Interviewer: The target is the type I-A CRISPR-associated protein Csa5, from the TACK group.

Target sequence: MNLKKYRDIAVLLSAVSLYSEAYSLVDRLANALSPEVAGKVVYEAARNLDTLIRRRESDFGIFEEEREGKAIVRVVMEREDKRIEYVIPGRLPSHYLIEEFLEEVKKDVSIARNVAALAMSMVAEAHASKF

Starting minibinder: MDLLDVLEEIREEAKEIAERLKRRIEETDDPDAAYFEERDRFGEVMEEIQERHGVPEEEREELAILGNFSFLKYLAIFLPR

Modelled complex:
Amino acid sequence: MNLKKYRDIAVLLSAVSLYSEAYSLVDRLANALSPEVAGKVVYEAARNLDTLIRRRESDFGIFEEEREGKAIVRVVMEREDKRIEYVIPGRLPSHYLIEEFLEEVKKDVSIARNVAALAMSMVAEAHASKF
Amino acid sequence: MDLLDVLEEIREEAKEIAERLKRRIEETDDPDAAYFEERDRFGEVMEEIQERHGVPEEEREELAILGNFSFLKYLAIFLPR
Repeated sequence: MNLKKYRDIAVLLSAVSLYSEAYSLVDRLANALSPEVAGKVVYEAARNLDTLIRRRESDFGIFEEEREGKAIVRVVMEREDKRIEYVIPGRLPSHYLIEEFLEEVKKDVSIARNVAALAMSMVAEAHASKF
Repeated sequence: MDLLDVLEEIREEAKEIAERLKRRIEETDDPDAAYFEERDRFGEVMEEIQERHGVPEEEREELAILGNFSFLKYLAIFLPR
């Protein structure tokens, strides 16, 4: 049994908790700080999470692509004994789809950090288009 | 060395600094400046904790990222909706 792996899972669960509150965080920061600074904080957090995911040897990516003339979003996550590929028709999914996806992934601790990166990326993009 | 114990010490400082920042935001006419000042102070505190515990250099970026997440989480808890 690899003790480092279990510590990494506990750390990732903490990060997922932050991402489940991401919309509330942006709103509270924008009420307390300027919208420009609040947006920057969220973008920096999303980029830092992506860095954290990559350092843990996870292939995680969110790709907007075009297949046969239609927009799709492809999410790829790989880990030791799991590979998840999730294809969503259209552009990046709404926060509603993210929350449904997060509920399914929370049942599987081993992929929770990859879902957190997805949720944070989508929140940051939505708020950057308004700022 | 146990990295989770180091992270827990960082999280306790994150809570204290986030709570101080919330109070400064309520009192200041420049909340953006208060945010950057307390964020920079938290960065210094994290470096001090990591040096005291002898955290290997290859682990320091990750601990700082997780510490910053804890800081933002506490700020979200303390700031009003």

Designer: Everything said here about structures and binding is computed, with nothing measured.

Interviewer: What does R39H do in the binder's second helix?

Designer: Computed binding holds level. Arginine forms a salt bridge with the target's E44, while histidine finds no steady partner, so that bridge seems dispensable. The starting design remains the incumbent, the best so far.

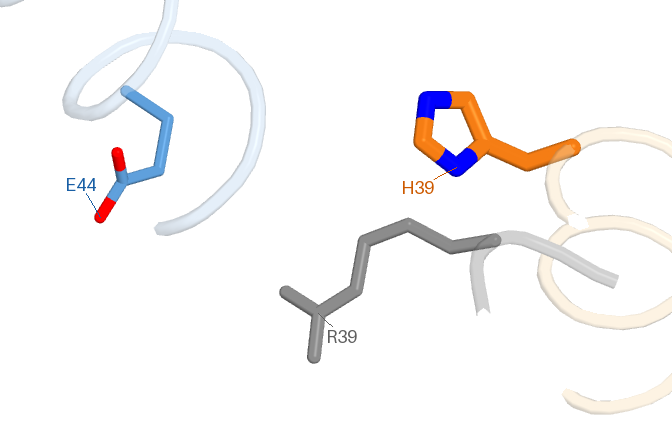
R39H beside target E44, with the old side chain gray, the new one orange and target residues blue. Only one of the repeated predictions is pictured each time, with dashes for its possible hydrogen bonds; a bond that most other predictions lack is treated as absent in the text.

Interviewer: And P31M, Y35K and F36W together?

Designer: Computed binding goes down, and the mutant cannot be placed reliably. Originally P31 grazes target A32 and L33, Y35 lies against L33, V37 and V41, and F36 against V37. Lysine may suit that greasy patch poorly, but the replacements aren't separated.

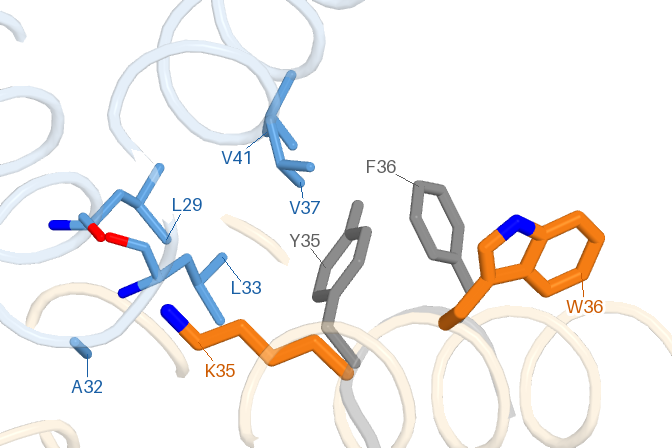
Y35K and F36W, overlaid on the earlier pose, near target L33, V37 and V41.

Interviewer: How about K73M, in the third helix?

Designer: It lowers computed binding and leaves the pose uncertain. The lysine only brushes target L18, which doesn't explain the loss.

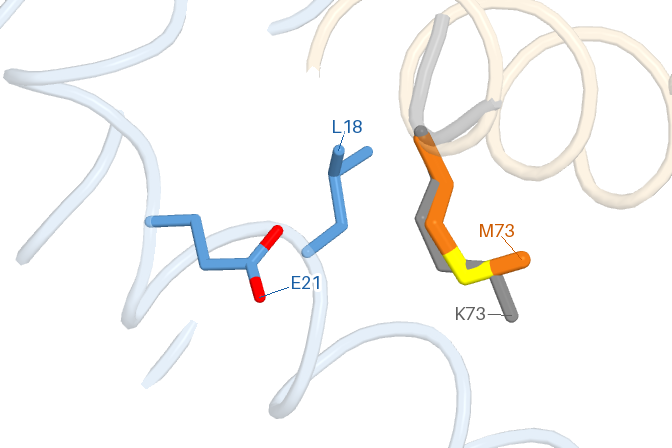
K73M, overlaid on the earlier pose, near target L18 and E21.

Interviewer: What happens with D32E, in the second helix?

Designer: Computed binding barely moves. Aspartate hydrogen-bonds to target S34 through both its side chain and its backbone, and rests on V37. The longer glutamate gives up the backbone bond but keeps the rest, in a shifted pose. The incumbent stays.

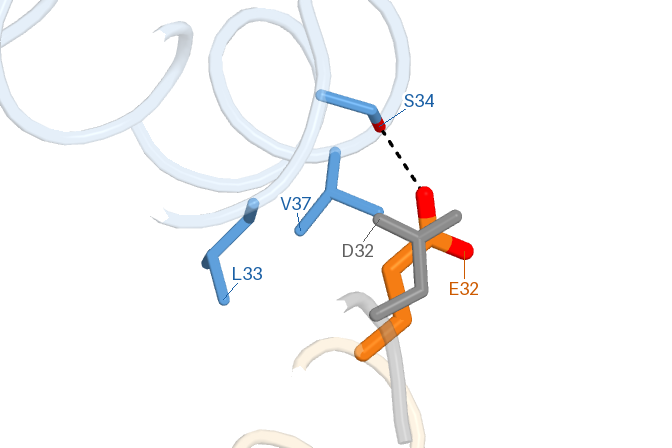
D32E with target L33, S34 and V37.

Interviewer: Suppose D32E comes with L7F and L79F?

Designer: Down goes computed binding, with no dependable pose. Binder L7 has no steady contact beforehand, while L79, in the tail loop, leans on target R28 and A32. Since D32E alone is tolerated, I suspect the phenylalanines or the combination.

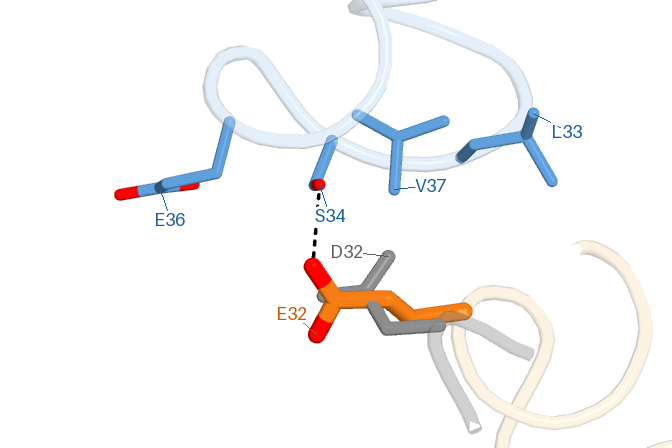
D32E near target L33, S34, E36 and V37.

Interviewer: What about A76F, in the third helix?

Designer: There is no real change in computed binding. Alanine touches target L25 and forms a backbone hydrogen bond with R28. Phenylalanine keeps both and adds packing on E21, S24 and R28. The ring fits without apparent benefit, so it isn't carried forward.

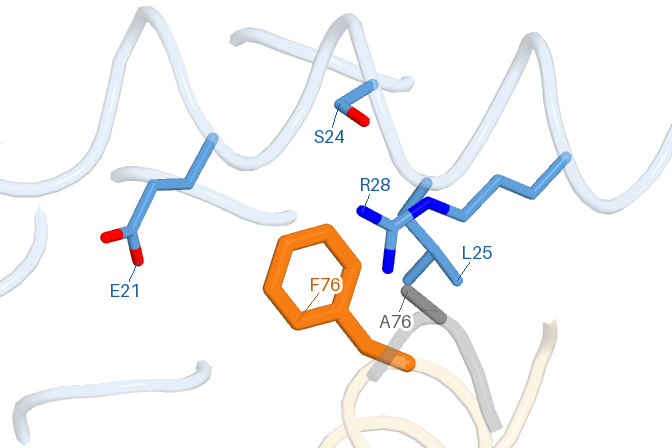
A76F with target E21, S24, L25 and R28.

Interviewer: And D32Y?

Designer: Computed binding falls, and the placement becomes unreliable. A large ring probably cannot reproduce the hydrogen bonding that either acidic side chain offers target S34.

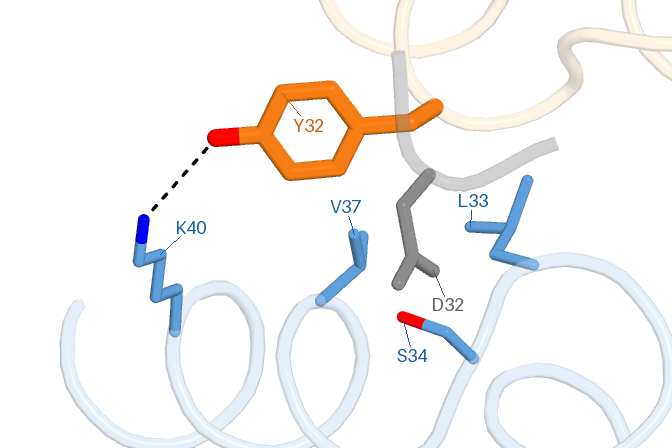
D32Y near target L33, S34, V37 and K40.

Interviewer: What does L4S do in the first helix?

Designer: Computed binding goes up. Neither leucine nor serine touches the target steadily here, so the contacts give no explanation. This mutant becomes the incumbent.

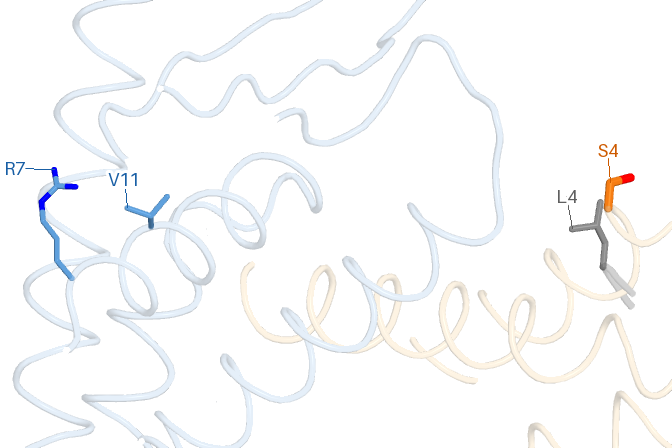
L4S near target R7 and V11.

Interviewer: On that background, what about L3D, F69Y and I77S?

Designer: Computed binding goes up sharply, and all three are carried forward. Binder position 3, previously without a partner, now makes a salt bridge with target R7. In the third helix, F69 lies against target A45, N48 and L49. Tyrosine keeps L49, packs on S14, S17 and L18, and hydrogen-bonds to S17 and the backbone of L18. A ring with a hydroxyl plausibly suits this partly polar surface. Position 77 merely grazes target R28 either way.

Elsewhere, binder E59 reaches target R7, L66 reaches A10 and K73 bonds to S17, while Y35 leaves V37 and L79 leaves R28. No single replacement can claim the gain.

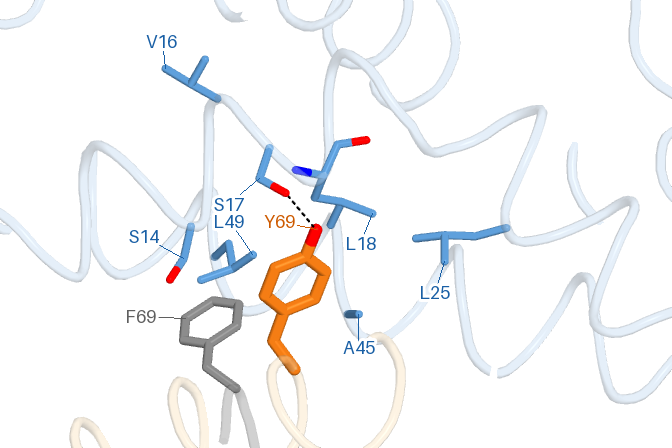
F69Y among target S14, S17, L18, A45 and L49.

Interviewer: How does L79D fare?

Designer: Computed binding drops steeply. In the incumbent, leucine covers target L29 and A32, whereas aspartate holds on to nothing. A charge likely suits these nonpolar side chains badly. Far away, binder D3, S4 and E59 also lose contacts with target Y6 and R7.

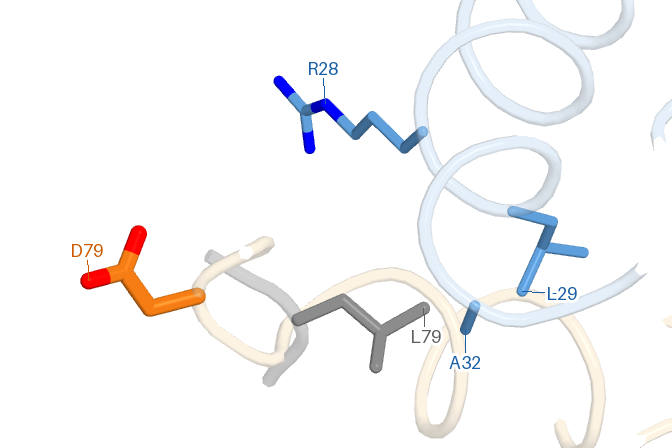
L79D near target R28, L29 and A32.

Interviewer: And I10M, R20E, R39K and Q50M together?

Designer: They raise computed binding, giving a new incumbent. None of the new side chains, all in the first two helices, touches the target steadily, and of the old ones only R39 grazes target E44. Binder D3 gains packing on target R7, but the cause of the improvement is unclear.

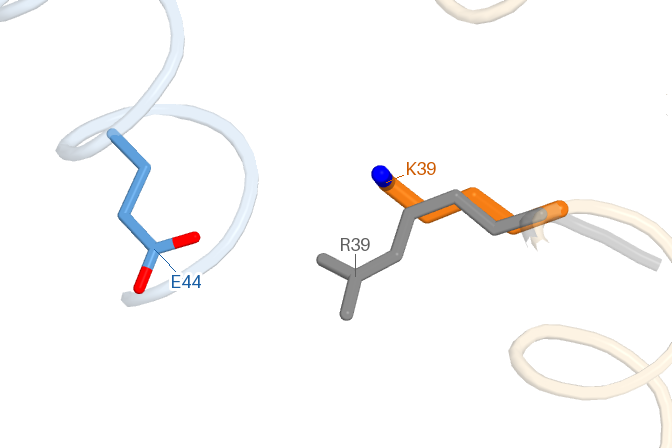
R39K near target E44.

Interviewer: What comes of Y69H, K73R and L79Q?

Designer: Computed binding goes down. Histidine keeps packing on target S14, L18 and L49 but lacks tyrosine's hydrogen bonds. Arginine preserves lysine's bond to target S17 and salt bridge with E21, yet sits close to the like-charged R28. Glutamine leaves target L29 and A32 and just brushes N31. Any of these could contribute.

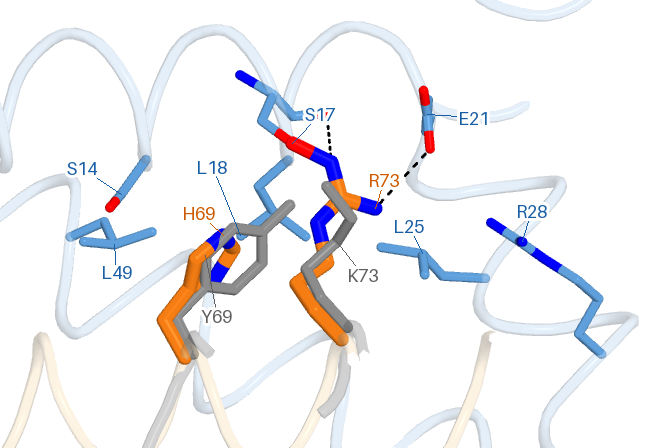
Y69H and K73R with target S14, S17, L18, E21 and R28.

Interviewer: Take E62L, L66Y, Y69I and L75K, all in the third helix.

Designer: The fall in computed binding is large, and no trustworthy pose emerges. In the incumbent, E62 forms salt bridges with target R7, R55 and R56, which leucine cannot do. L66 sits on target A10 and V11, where tyrosine may be too big. Isoleucine lacks Y69's hydroxyl, and lysine puts a charge where L75 meets target L29. I can't apportion the damage.

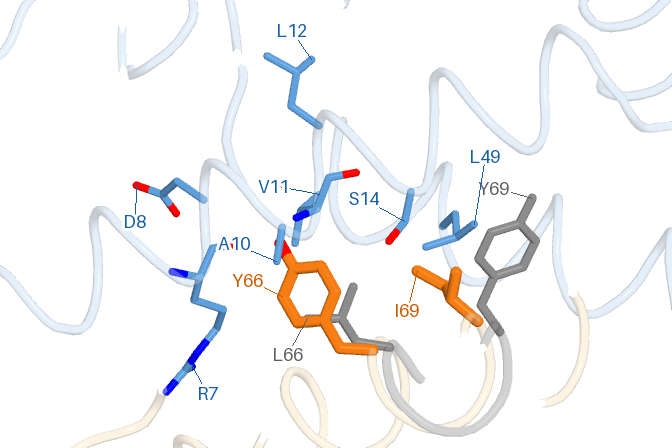
Y69I and L66Y, overlaid on the earlier pose, near target A10, V11, S14 and L49.

Interviewer: What about D32E, E59N, A76V and L79A?

Designer: Computed binding goes down a long way, without a reliable pose. Asparagine lacks the charge that pairs E59 with target K4 and R7, and alanine offers less than L79 to target L29 and A32. Valine, a poorer helix former, replaces A76 against target R28. D32E is tolerated alone in the starting design, so the others are likelier suspects.

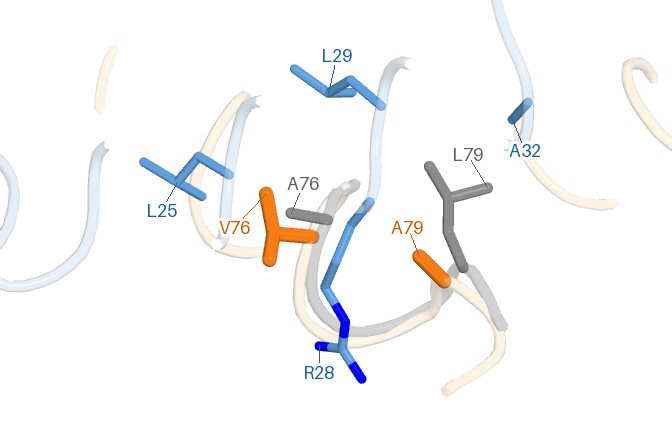
A76V and L79A, overlaid on the earlier pose, near target L25, R28, L29 and A32.

Interviewer: And L79F by itself?

Designer: Computed binding stays about where it is. Phenylalanine loses target L29 but keeps A32 and makes a backbone hydrogen bond with R28, while binder A76 gives up its own bond to R28 and picks up L29. It looks like an even trade, and the incumbent keeps leucine.

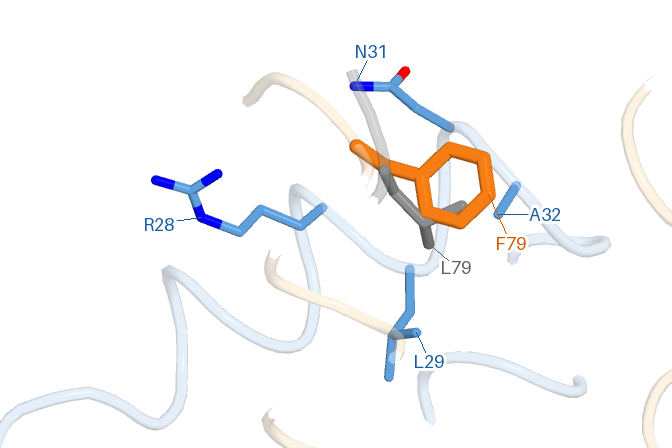
L79F with target R28, L29, N31 and A32.

Interviewer: How do S4W, Y35I, E62W and I65H turn out?

Designer: Computed binding plunges, and the mutant has no settled placement. In the incumbent, S4 touches target Y6, Y35 covers L33 and V41, and I65 fits against N48, L49 and L52. All change shape at once, and tryptophan removes E62's charge beside the target's arginines. That loss is a plausible cause, though it isn't isolated.

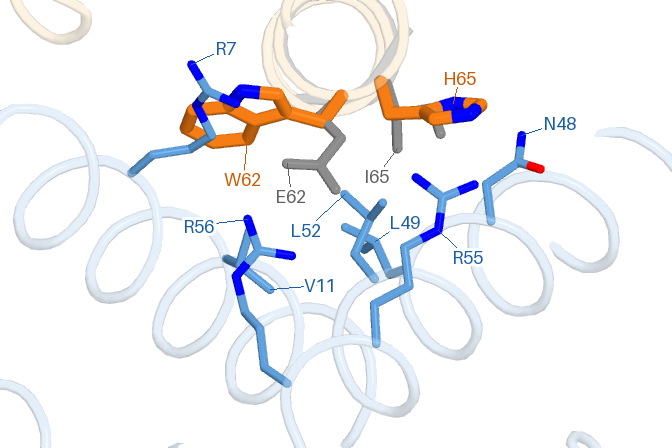
E62W and I65H, overlaid on the earlier pose, near target R7, L49, L52, R55 and R56.

Interviewer: What about L7W, Y69L, L75Y and L79I?

Designer: Computed binding declines. Tryptophan loses L7's contact with target Y6. Leucine at 69 still touches target S14 and L18, but loses S17, L49 and the hydrogen bonds. Y75 stays on target L29, and I79 keeps L29 and A32 while adding R28. Binder E62 also loses its bridge to target R7. I suspect the lost contacts, without knowing which matters most.

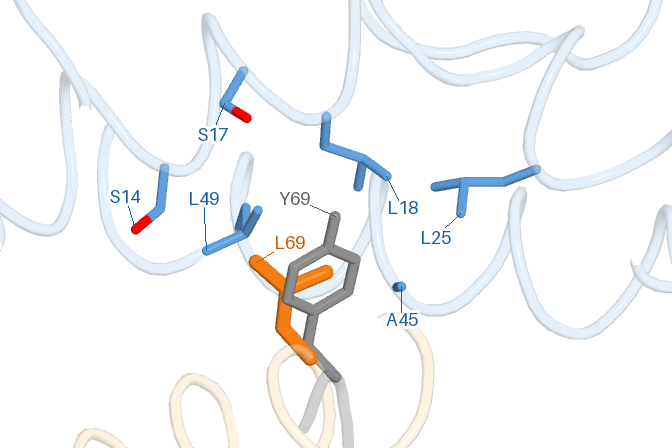
Y69L among target S14, S17, L18 and L49.

Interviewer: And D32W alone?

Designer: It sends computed binding far down, and the pose is doubtful. As with tyrosine, a bulky aromatic replaces the compact acid that bonds to target S34. Crowding and lost hydrogen bonds are both plausible reasons.

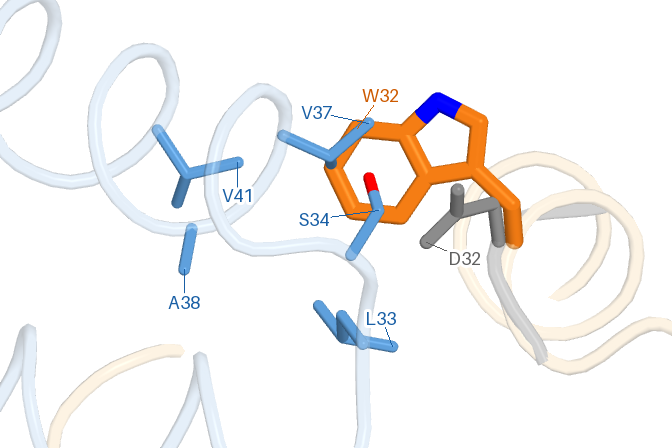
D32W, overlaid on the earlier pose, near target L33, S34 and V37.

Interviewer: What happens with D32A, E61D, E62D and I65V?

Designer: Computed binding goes down heavily. Every side chain is shorter, and the pose shifts. Alanine at 32 loses the hydrogen bonds to target S34, and D61 loses the bridge to R55. D62 still pairs with target R55 and R56 but no longer R7. V65 leaves target N48, L49 and L52 for A15. Reach seems to matter as well as charge, though these effects are entangled.

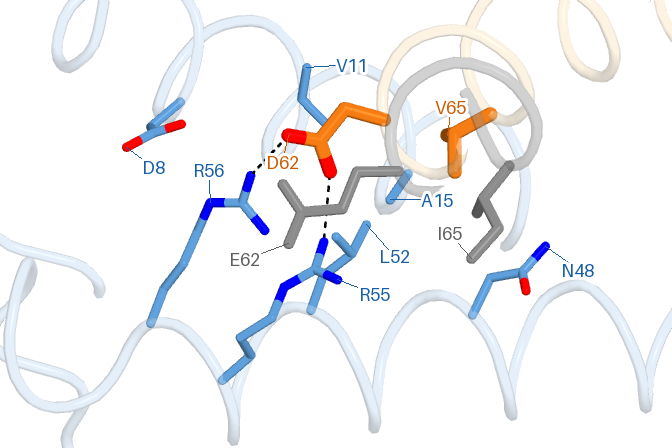
E62D and I65V with target V11, A15, L52, R55 and R56.

Interviewer: Which design comes out best overall?

Designer: The incumbent carrying L3D, L4S, I10M, R20E, R39K, Q50M, F69Y and I77S. Its computed binding is far above the start's, and its interface is confidently predicted.

Final sequence: MDDSDVLEEMREEAKEIAEELKRRIEETDDPDAAYFEEKDRFGEVMEEIMERHGVPEEEREELAILGNYSFLKYLASFLPR

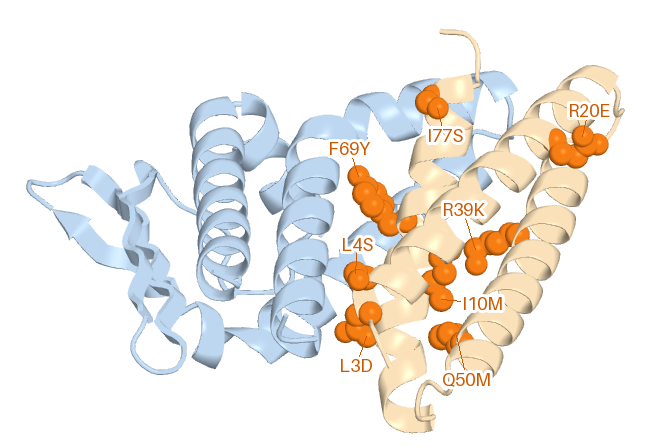
The final complex, with the target pale blue, the binder pale orange and side chains that differ from the start as orange spheres.

Interviewer: What does this target want from a binder?

Designer: The predictions favor acids at binder positions 3, 59, 61 and 62, facing target K4, R7, R55 and R56, with glutamate's reach at 61 and 62. They favor tyrosine at 69, packing and hydrogen-bonding around target S17 and L18, and lysine at 73 beside S17 and E21. Nonpolar contact comes from binder Y35, F36, I65, L66, L72 and L75. Much of this rests on grouped replacements.

Single replacements speak more directly. The predictions favor aspartate or glutamate at 32 for target S34, leucine or phenylalanine at 79 near target A32, and serine over leucine at 4. They argue against aromatics at 32, aspartate at 79 and methionine at 73, and show no gain from a ring at 76 or any need for a salt bridge from 39.